# A helical minibinder against a Coemansia cytochrome c oxidase assembly factor

The target is the cytochrome c oxidase assembly factor 6 homolog from the fungus Coemansia, or possibly one domain of it.

Target sequence: MSEKTPIPSREERQQCHLARDAYLACLDKSGIDDPSKAGAACDGLRQKVFGTCPESWATYFLQLRAMQKKKERDMEQTAKRLGH

The site combines a loop near the target's N-terminus, including Thr5, Pro6 and Ile7, with a polar helical patch formed by Arg10, Arg13 and His17. Beside these, a helical stretch from Ser56 to Lys71 presents the nonpolar side chains of Trp57, Tyr60, Phe61, Leu64 and Met67. An 83-residue minibinder meets this surface with its first and fourth helices.

Starting binder: PLSSFYDNVLKLFKKYFNPSDSFIKELASLLKKGDKEGAKKAIREFASKYGDEADDFEEILINAIDNASNSKEFEEFLEKLLQ

Backbone model:
Amino acid sequence: MSEKTPIPSREERQQCHLARDAYLACLDKSGIDDPSKAGAACDGLRQKVFGTCPESWATYFLQLRAMQKKKERDMEQTAKRLGH
Amino acid sequence: PLSSFYDNVLKLFKKYFNPSDSFIKELASLLKKGDKEGAKKAIREFASKYGDEADDFEEILINAIDNASNSKEFEEFLEKLLQ
């Protein structure tokens, strides 16, 4: 059994990226920083991400967005302290 | 938490590309010195061997380095791979 997982084809990556972008745009429109707090909002798009992307990539996309949103909040708090 | 993010990034790197021990040692050494730009350059050179197949993975690794607010955690996970 191979220990190496094949990289998704270009077409598979494109479909995965389209699903990712649609889901993240839905979260942005809904004002949701944390996908675990989305409830039923955007749920169909989330299911499509996990249906078109490898699970580890989908997990990475959500983790990365959460880190980026936290970084934005931290920078906002710093700016307030500096009198902006 | 941040450690689970970096663990997932390293698992993806190892799972899809199975990089050599020497490359992992080079990358860990650069990050240990705080040389983020050197580490990114090494990742881009590694990924160029695979063409556009590695573009997503290159982006994943570079984003991990750029978004590290706690680079010690990333260094520690890389060192575990060397042991």

All structures and outcomes here are computed, and no measurement of affinity backs them. Each mutant is made from, and compared with, the best design so far, called the template. Mutations always refer to the binder.

## p.Phe57Ile

Binder Phe57, in helix 4, makes no steady contact with the target. Replacing it with isoleucine is predicted to be advantageous, and the mutant becomes the template. Ile57 rests against target Trp57, while binder Tyr16 gains a hydrogen bond to that tryptophan and binder Asn67 reaches target Leu64. The smaller, branched side chain may let the helices settle more snugly around the indole ring.

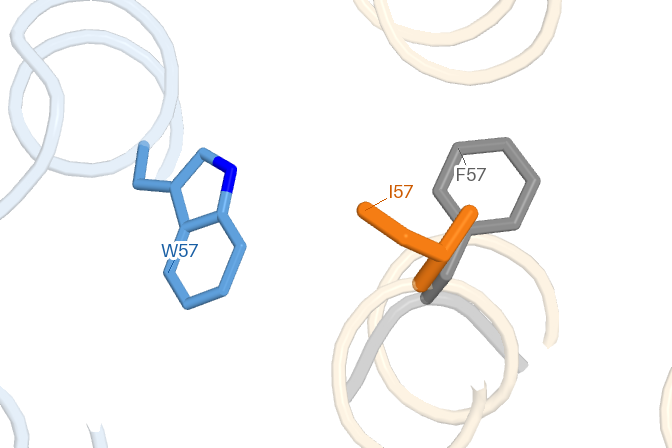
The p.Phe57Ile mutation beside target Trp57, with the old side chain in gray, the new one in orange and the target in blue. In every panel, a dashed line is a polar contact in that particular model; only those that persist from model to model count as bonds in the text.

## p.Phe5Gln

In helix 1, binder Phe5 lies against target Tyr60, Gln63, Leu64 and Met67. Glutamine here is predicted to be severely damaging, so the template stands. The mutant has no reliable bound arrangement, probably because a flexible, polar amide cannot replace a flat ring on this largely nonpolar patch.

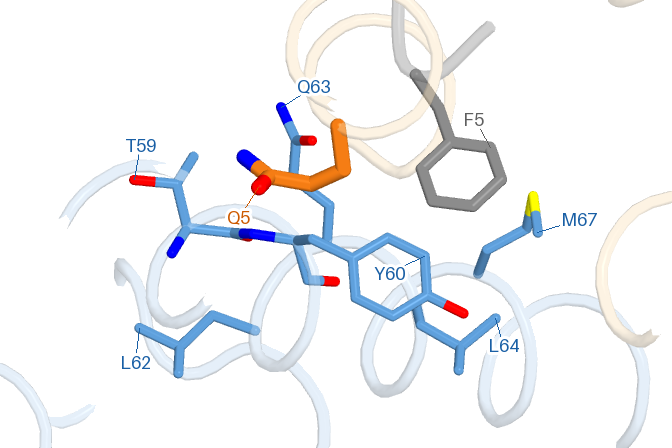
The p.Phe5Gln mutant laid onto the template's pose, with target Thr59, Tyr60, Leu62, Gln63, Leu64 and Met67.

## p.Glu53Asn

Binder Glu53, in helix 4, leans on target Ile7. The change to asparagine is also predicted to be severely damaging and is discarded. No dependable complex emerges. The lost contact alone hardly explains so large an effect, though asparagine is shorter, uncharged and less suited to a helix.

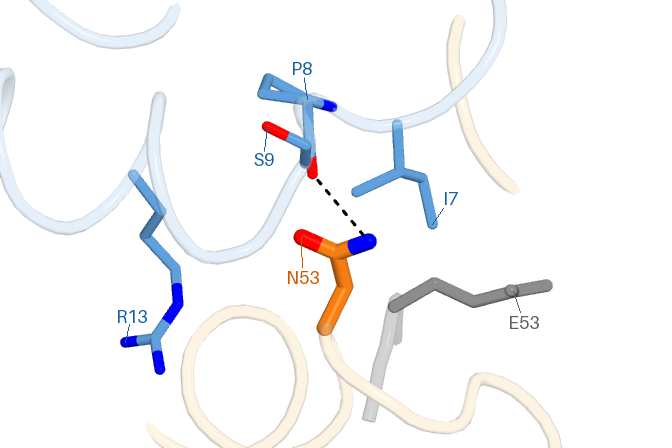
The p.Glu53Asn mutation near target Ile7, Pro8, Ser9 and Arg13.

## p.Ile60Met

Binder Ile60, in helix 4, touches target Tyr60 and shares a backbone hydrogen bond with it. Methionine is predicted to be advantageous and enters the template. Met60 keeps those interactions and extends to target Trp57 and Phe61. Its long, pliable, sulfur-containing chain seems to fit among aromatic rings that isoleucine does not reach.

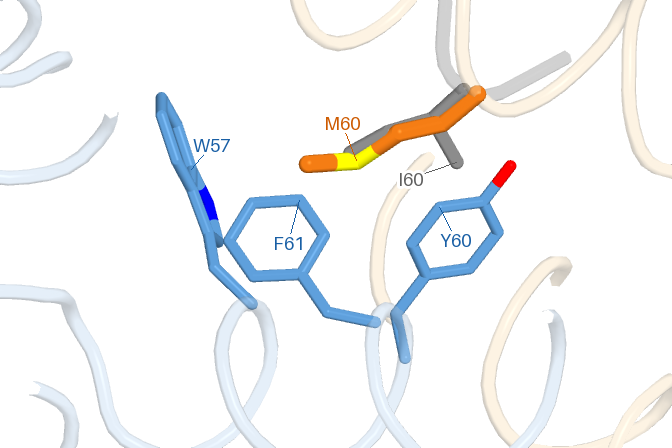
The p.Ile60Met mutation with target Trp57, Tyr60 and Phe61.

## p.Met60Arg

The next mutation puts arginine in place of binder Met60, which nestles among target Trp57, Tyr60 and Phe61. It is predicted to be highly damaging, and methionine stays. The binder cannot be placed with confidence. Arginine has ample reach, but burying its charge in this aromatic cluster is probably too costly.

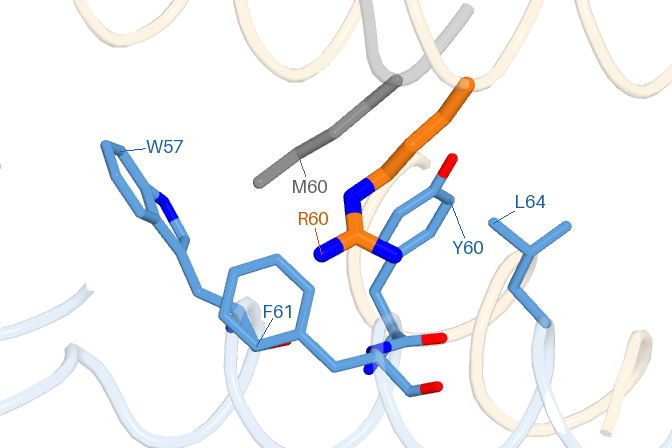
The p.Met60Arg mutant laid onto the template's pose, with target Trp57, Tyr60, Phe61 and Leu64.

## p.Phe5Arg

Arginine now replaces binder Phe5, the ring that covers target Tyr60, Gln63, Leu64 and Met67. The mutant is set aside, since the change is predicted to be severely damaging. As with glutamine, no trustworthy binding mode is found, which suggests that this patch resists polar side chains whether charged or neutral.

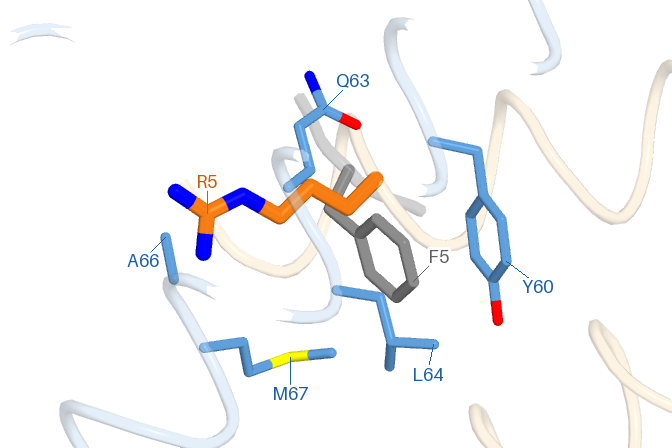
The p.Phe5Arg mutation with target Tyr60, Gln63, Leu64, Ala66 and Met67.

## p.Tyr16Gln + p.Asn67Leu

Binder Tyr16, in helix 1, contacts target Thr5, Pro6, Ile7 and Trp57, and hydrogen-bonds to the tryptophan. Binder Asn67, in helix 4, touches target Leu64 and Met67. Together, the mutations are predicted to be advantageous, and both are carried forward.

Gln16 lies along target Pro6 and Ile7 and hydrogen-bonds to the Pro6 backbone, while Leu67 meets target Met67 and Gln68. Elsewhere, binder Ser4 gains a hydrogen bond to target Gln63, and binder Asp66 a backbone hydrogen bond with target Lys71. The salt bridge from binder Asp56 to target Arg13 is lost. An amide plausibly suits exposed loop backbone, and leucine a neighboring methionine, but their contributions cannot be separated.

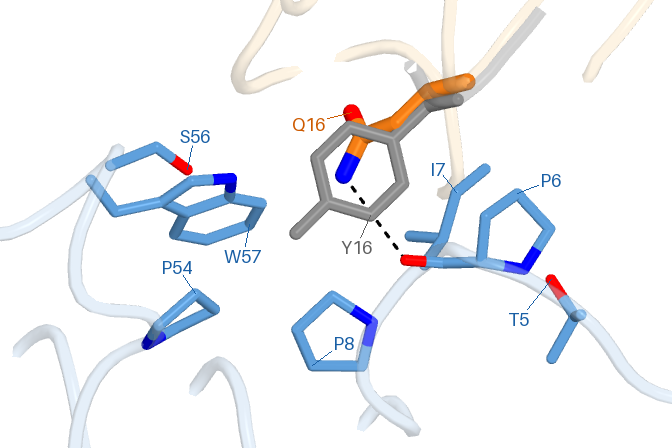
The p.Tyr16Gln mutation with target Thr5, Pro6, Ile7, Pro8, Pro54, Ser56 and Trp57.

## p.Glu59Leu

Binder Glu59, in helix 4, only grazes target Tyr60. Leucine is predicted to be damaging and is not retained. Its contact with the tyrosine is just as faint, so the mutant may be exposing a greasy side chain to water for nothing in return.

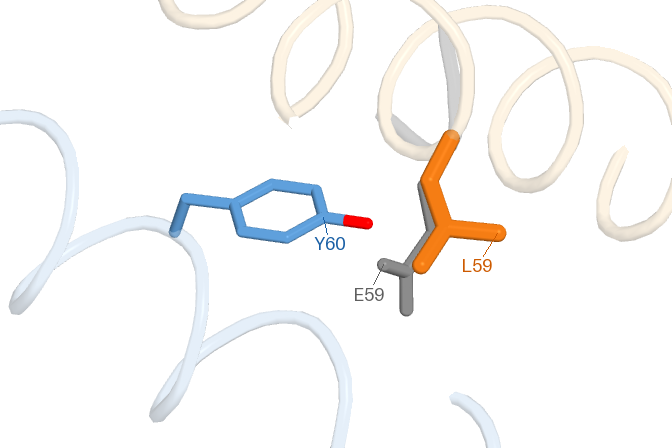
The p.Glu59Leu mutation beside target Tyr60.

## p.Leu12Ile + p.Phe17Pro

Both positions belong to helix 1, where binder Leu12 sits against target Ser56 and Trp57, and binder Phe17 against target Ile7. The pair is predicted to be damaging, leaving the template unchanged. The new residues keep the same partners, so the contacts offer no explanation. Proline lacks the backbone NH that a helix relies on and may distort this one, but this mutant alone cannot assign the cause.

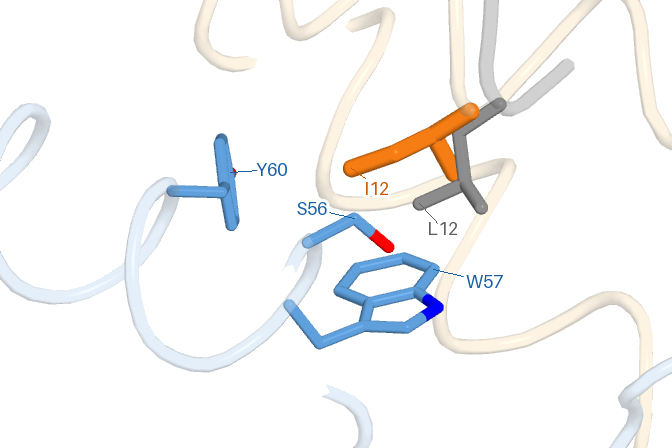
The p.Leu12Ile mutation with target Ser56, Trp57 and Tyr60.

## p.Asp56Glu

In helix 4, binder Asp56 hydrogen-bonds to target His17 and touches target Trp57. Lengthening it to glutamate is predicted to be damaging, so aspartate remains. Glu56 preserves both interactions and adds target Phe61. Binder Gln16 picks up target Thr5, but binder Leu12 loses target Trp57. The extra methylene may nudge the binder out of its preferred seat.

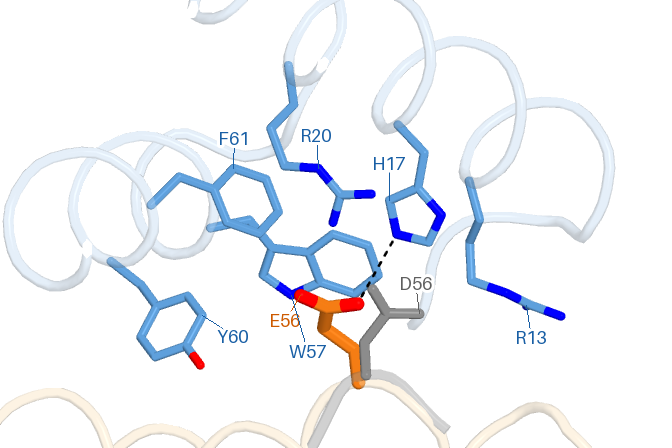
The p.Asp56Glu mutation with target Arg13, His17, Arg20, Trp57, Tyr60 and Phe61.

## p.Glu53Gln

In the current template, binder Glu53 only brushes target Ile7 and Arg13. Its amide counterpart, glutamine, is predicted to be damaging and is dropped. Gln53 has no lasting target contact, and binder Gln16 loses target Ile7. Both glutamine and asparagine remove a negative charge near the target's arginines, so longer-range attraction may matter here.

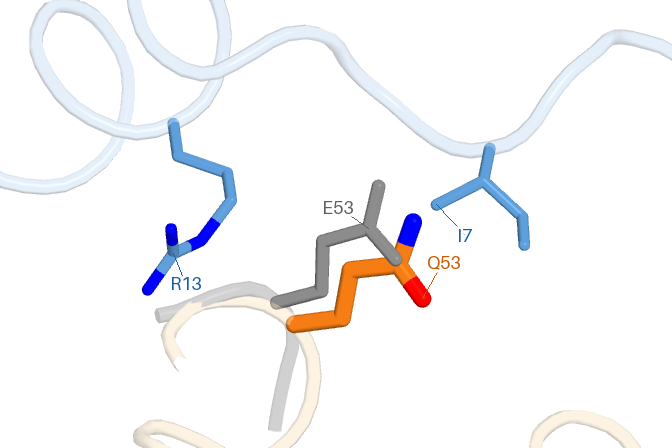
The p.Glu53Gln mutation near target Ile7 and Arg13.

## p.Phe5Trp

This mutation enlarges the aromatic side chain of binder Phe5, which rests on target Tyr60, Gln63, Leu64 and Met67. It is predicted to be severely damaging, and phenylalanine is kept. Trp5 misses target Leu64, and other helix 1 contacts disappear: the hydrogen bonds from binder Ser4 to target Gln63 and from binder Asn8 to the target Ser56 backbone, and the packing of binder Leu12 on Ser56. The bulkier ring probably props the helix away. Together with the polar substitutions, this suggests that both size and nonpolar character count.

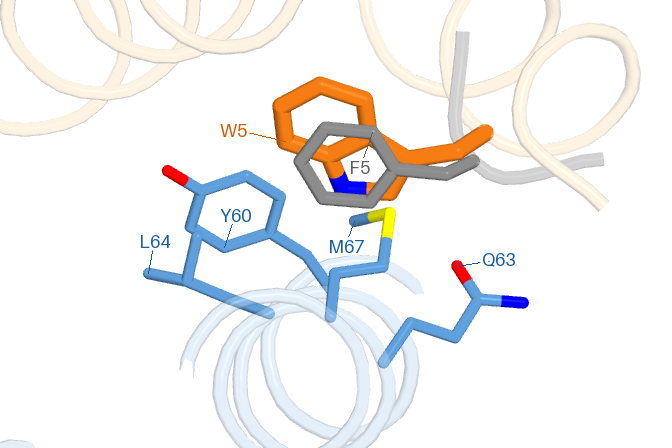
The p.Phe5Trp mutation with target Tyr60, Gln63, Leu64 and Met67.

## p.Ser69Asp

Binder Ser69 lies in a loop and has no persistent target contact. Aspartate is predicted to be tolerated, with essentially no change, and the template keeps serine. Asp69 also stays clear of the target, which likely explains why the added charge matters little.

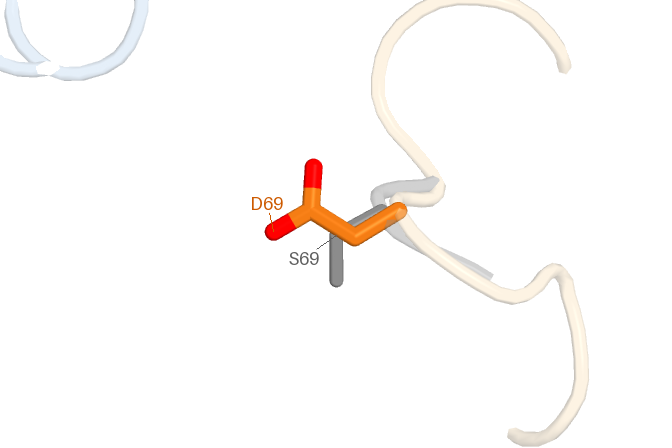
The p.Ser69Asp mutation, with no target residue close enough to be drawn.

## p.Asp56His

Histidine takes the place of binder Asp56, the partner of target His17 and Trp57. This mutant is not adopted, as the exchange is predicted to be damaging. His56 touches target Ile7 and Trp57 but forms no hydrogen bond to His17. Binder Leu12 loses target Trp57, and binder Gln16 loses target Ile7. Glutamate disturbs the same Leu12 contact despite keeping the charge, so extra bulk is a plausible shared cause.

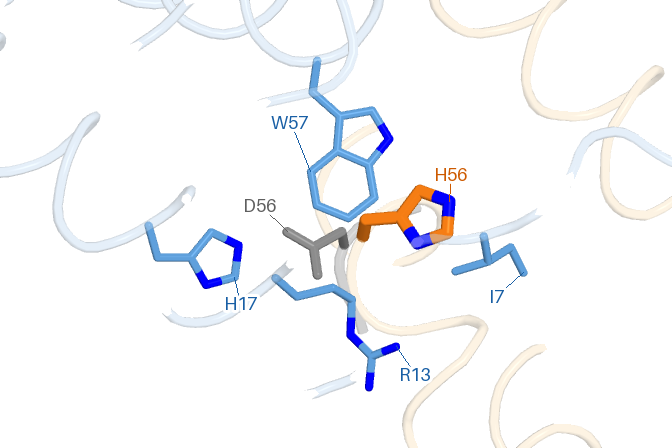
The p.Asp56His mutation with target Ile7, Arg13, His17 and Trp57.

## p.Asp52Gln

Binder Asp52, in helix 4, forms salt bridges with target Arg10 and Arg13. Glutamine is predicted to be damaging, and the template is unchanged. Gln52 makes only glancing contact with the arginines. Binder Asp56 regains its salt bridge to target Arg13, but this apparently does not make up for removing a carboxylate that serves both.

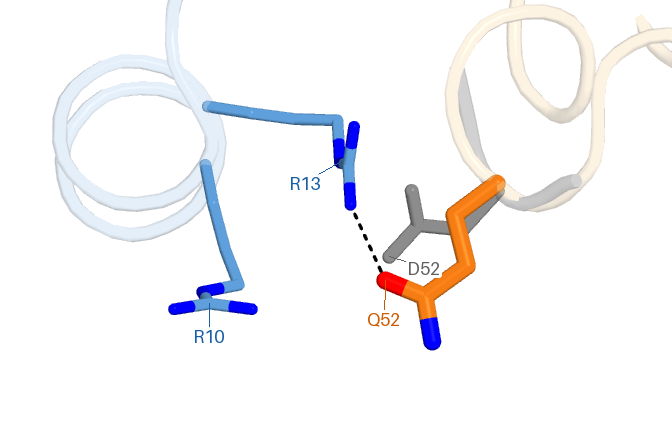
The p.Asp52Gln mutation with target Arg10 and Arg13.

## p.Leu12Ile

Binder Leu12, which lies against target Ser56 and Trp57, now becomes isoleucine without an accompanying mutation. The change is predicted to be advantageous and joins the template. Ile12 has the same partners, while binder Lys15 gains a backbone-to-backbone hydrogen bond with target Thr5. The different branching may subtly reposition helix 1 beside the target's loop. Because the earlier double mutant starts from the same template, this result points to p.Phe17Pro as its liability.

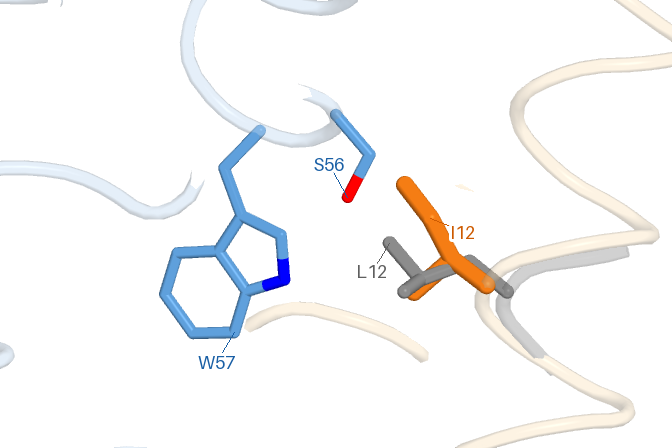
The p.Leu12Ile mutation with target Ser56 and Trp57.

## The resulting design

The best design carries p.Leu12Ile + p.Tyr16Gln + p.Phe57Ile + p.Ile60Met + p.Asn67Leu. It is predicted to be far better than the starting binder, and its interface is modelled with confidence.

Final binder: PLSSFYDNVLKIFKKQFNPSDSFIKELASLLKKGDKEGAKKAIREFASKYGDEADDIEEMLINAIDLASNSKEFEEFLEKLLQ

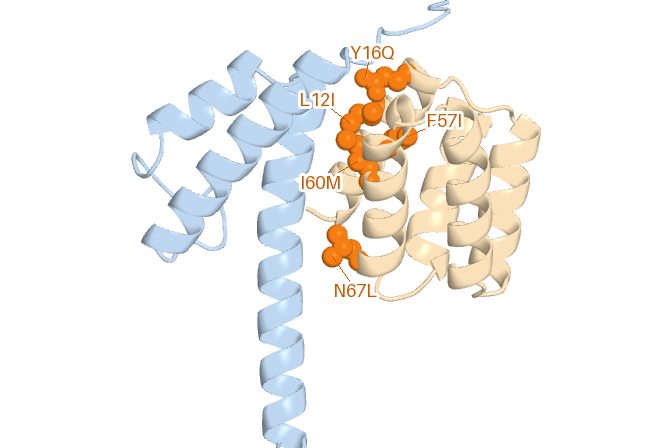
The whole final complex, with the target in pale blue, the binder in pale orange and the side chains that differ from the start as orange spheres.

## What the target asks of a binder

The predictions favor a closely fitted nonpolar core. Binder position 5 calls for phenylalanine against target Tyr60, Gln63, Leu64 and Met67, and position 60 for methionine against target Trp57 and Tyr60. Isoleucine is preferred at binder position 12, next to target Ser56 and Trp57, and at position 57, although that residue has no steady target contact in the final model. Binder Gln16 and Leu67 are favored as a pair, the first beside target Ile7 and Trp57 and the second on target Met67.

At the polar edge, the predictions favor acidic binder residues: Asp52 for target Arg10 and Arg13, Glu53 nearby, and the compact Asp56 for target His17. They argue against polar side chains or tryptophan at binder position 5, arginine at 60, neutral amides at 52 or 53, and larger residues at 56. Leucine at the peripheral position 59 is also best avoided, as, probably, is proline at 17.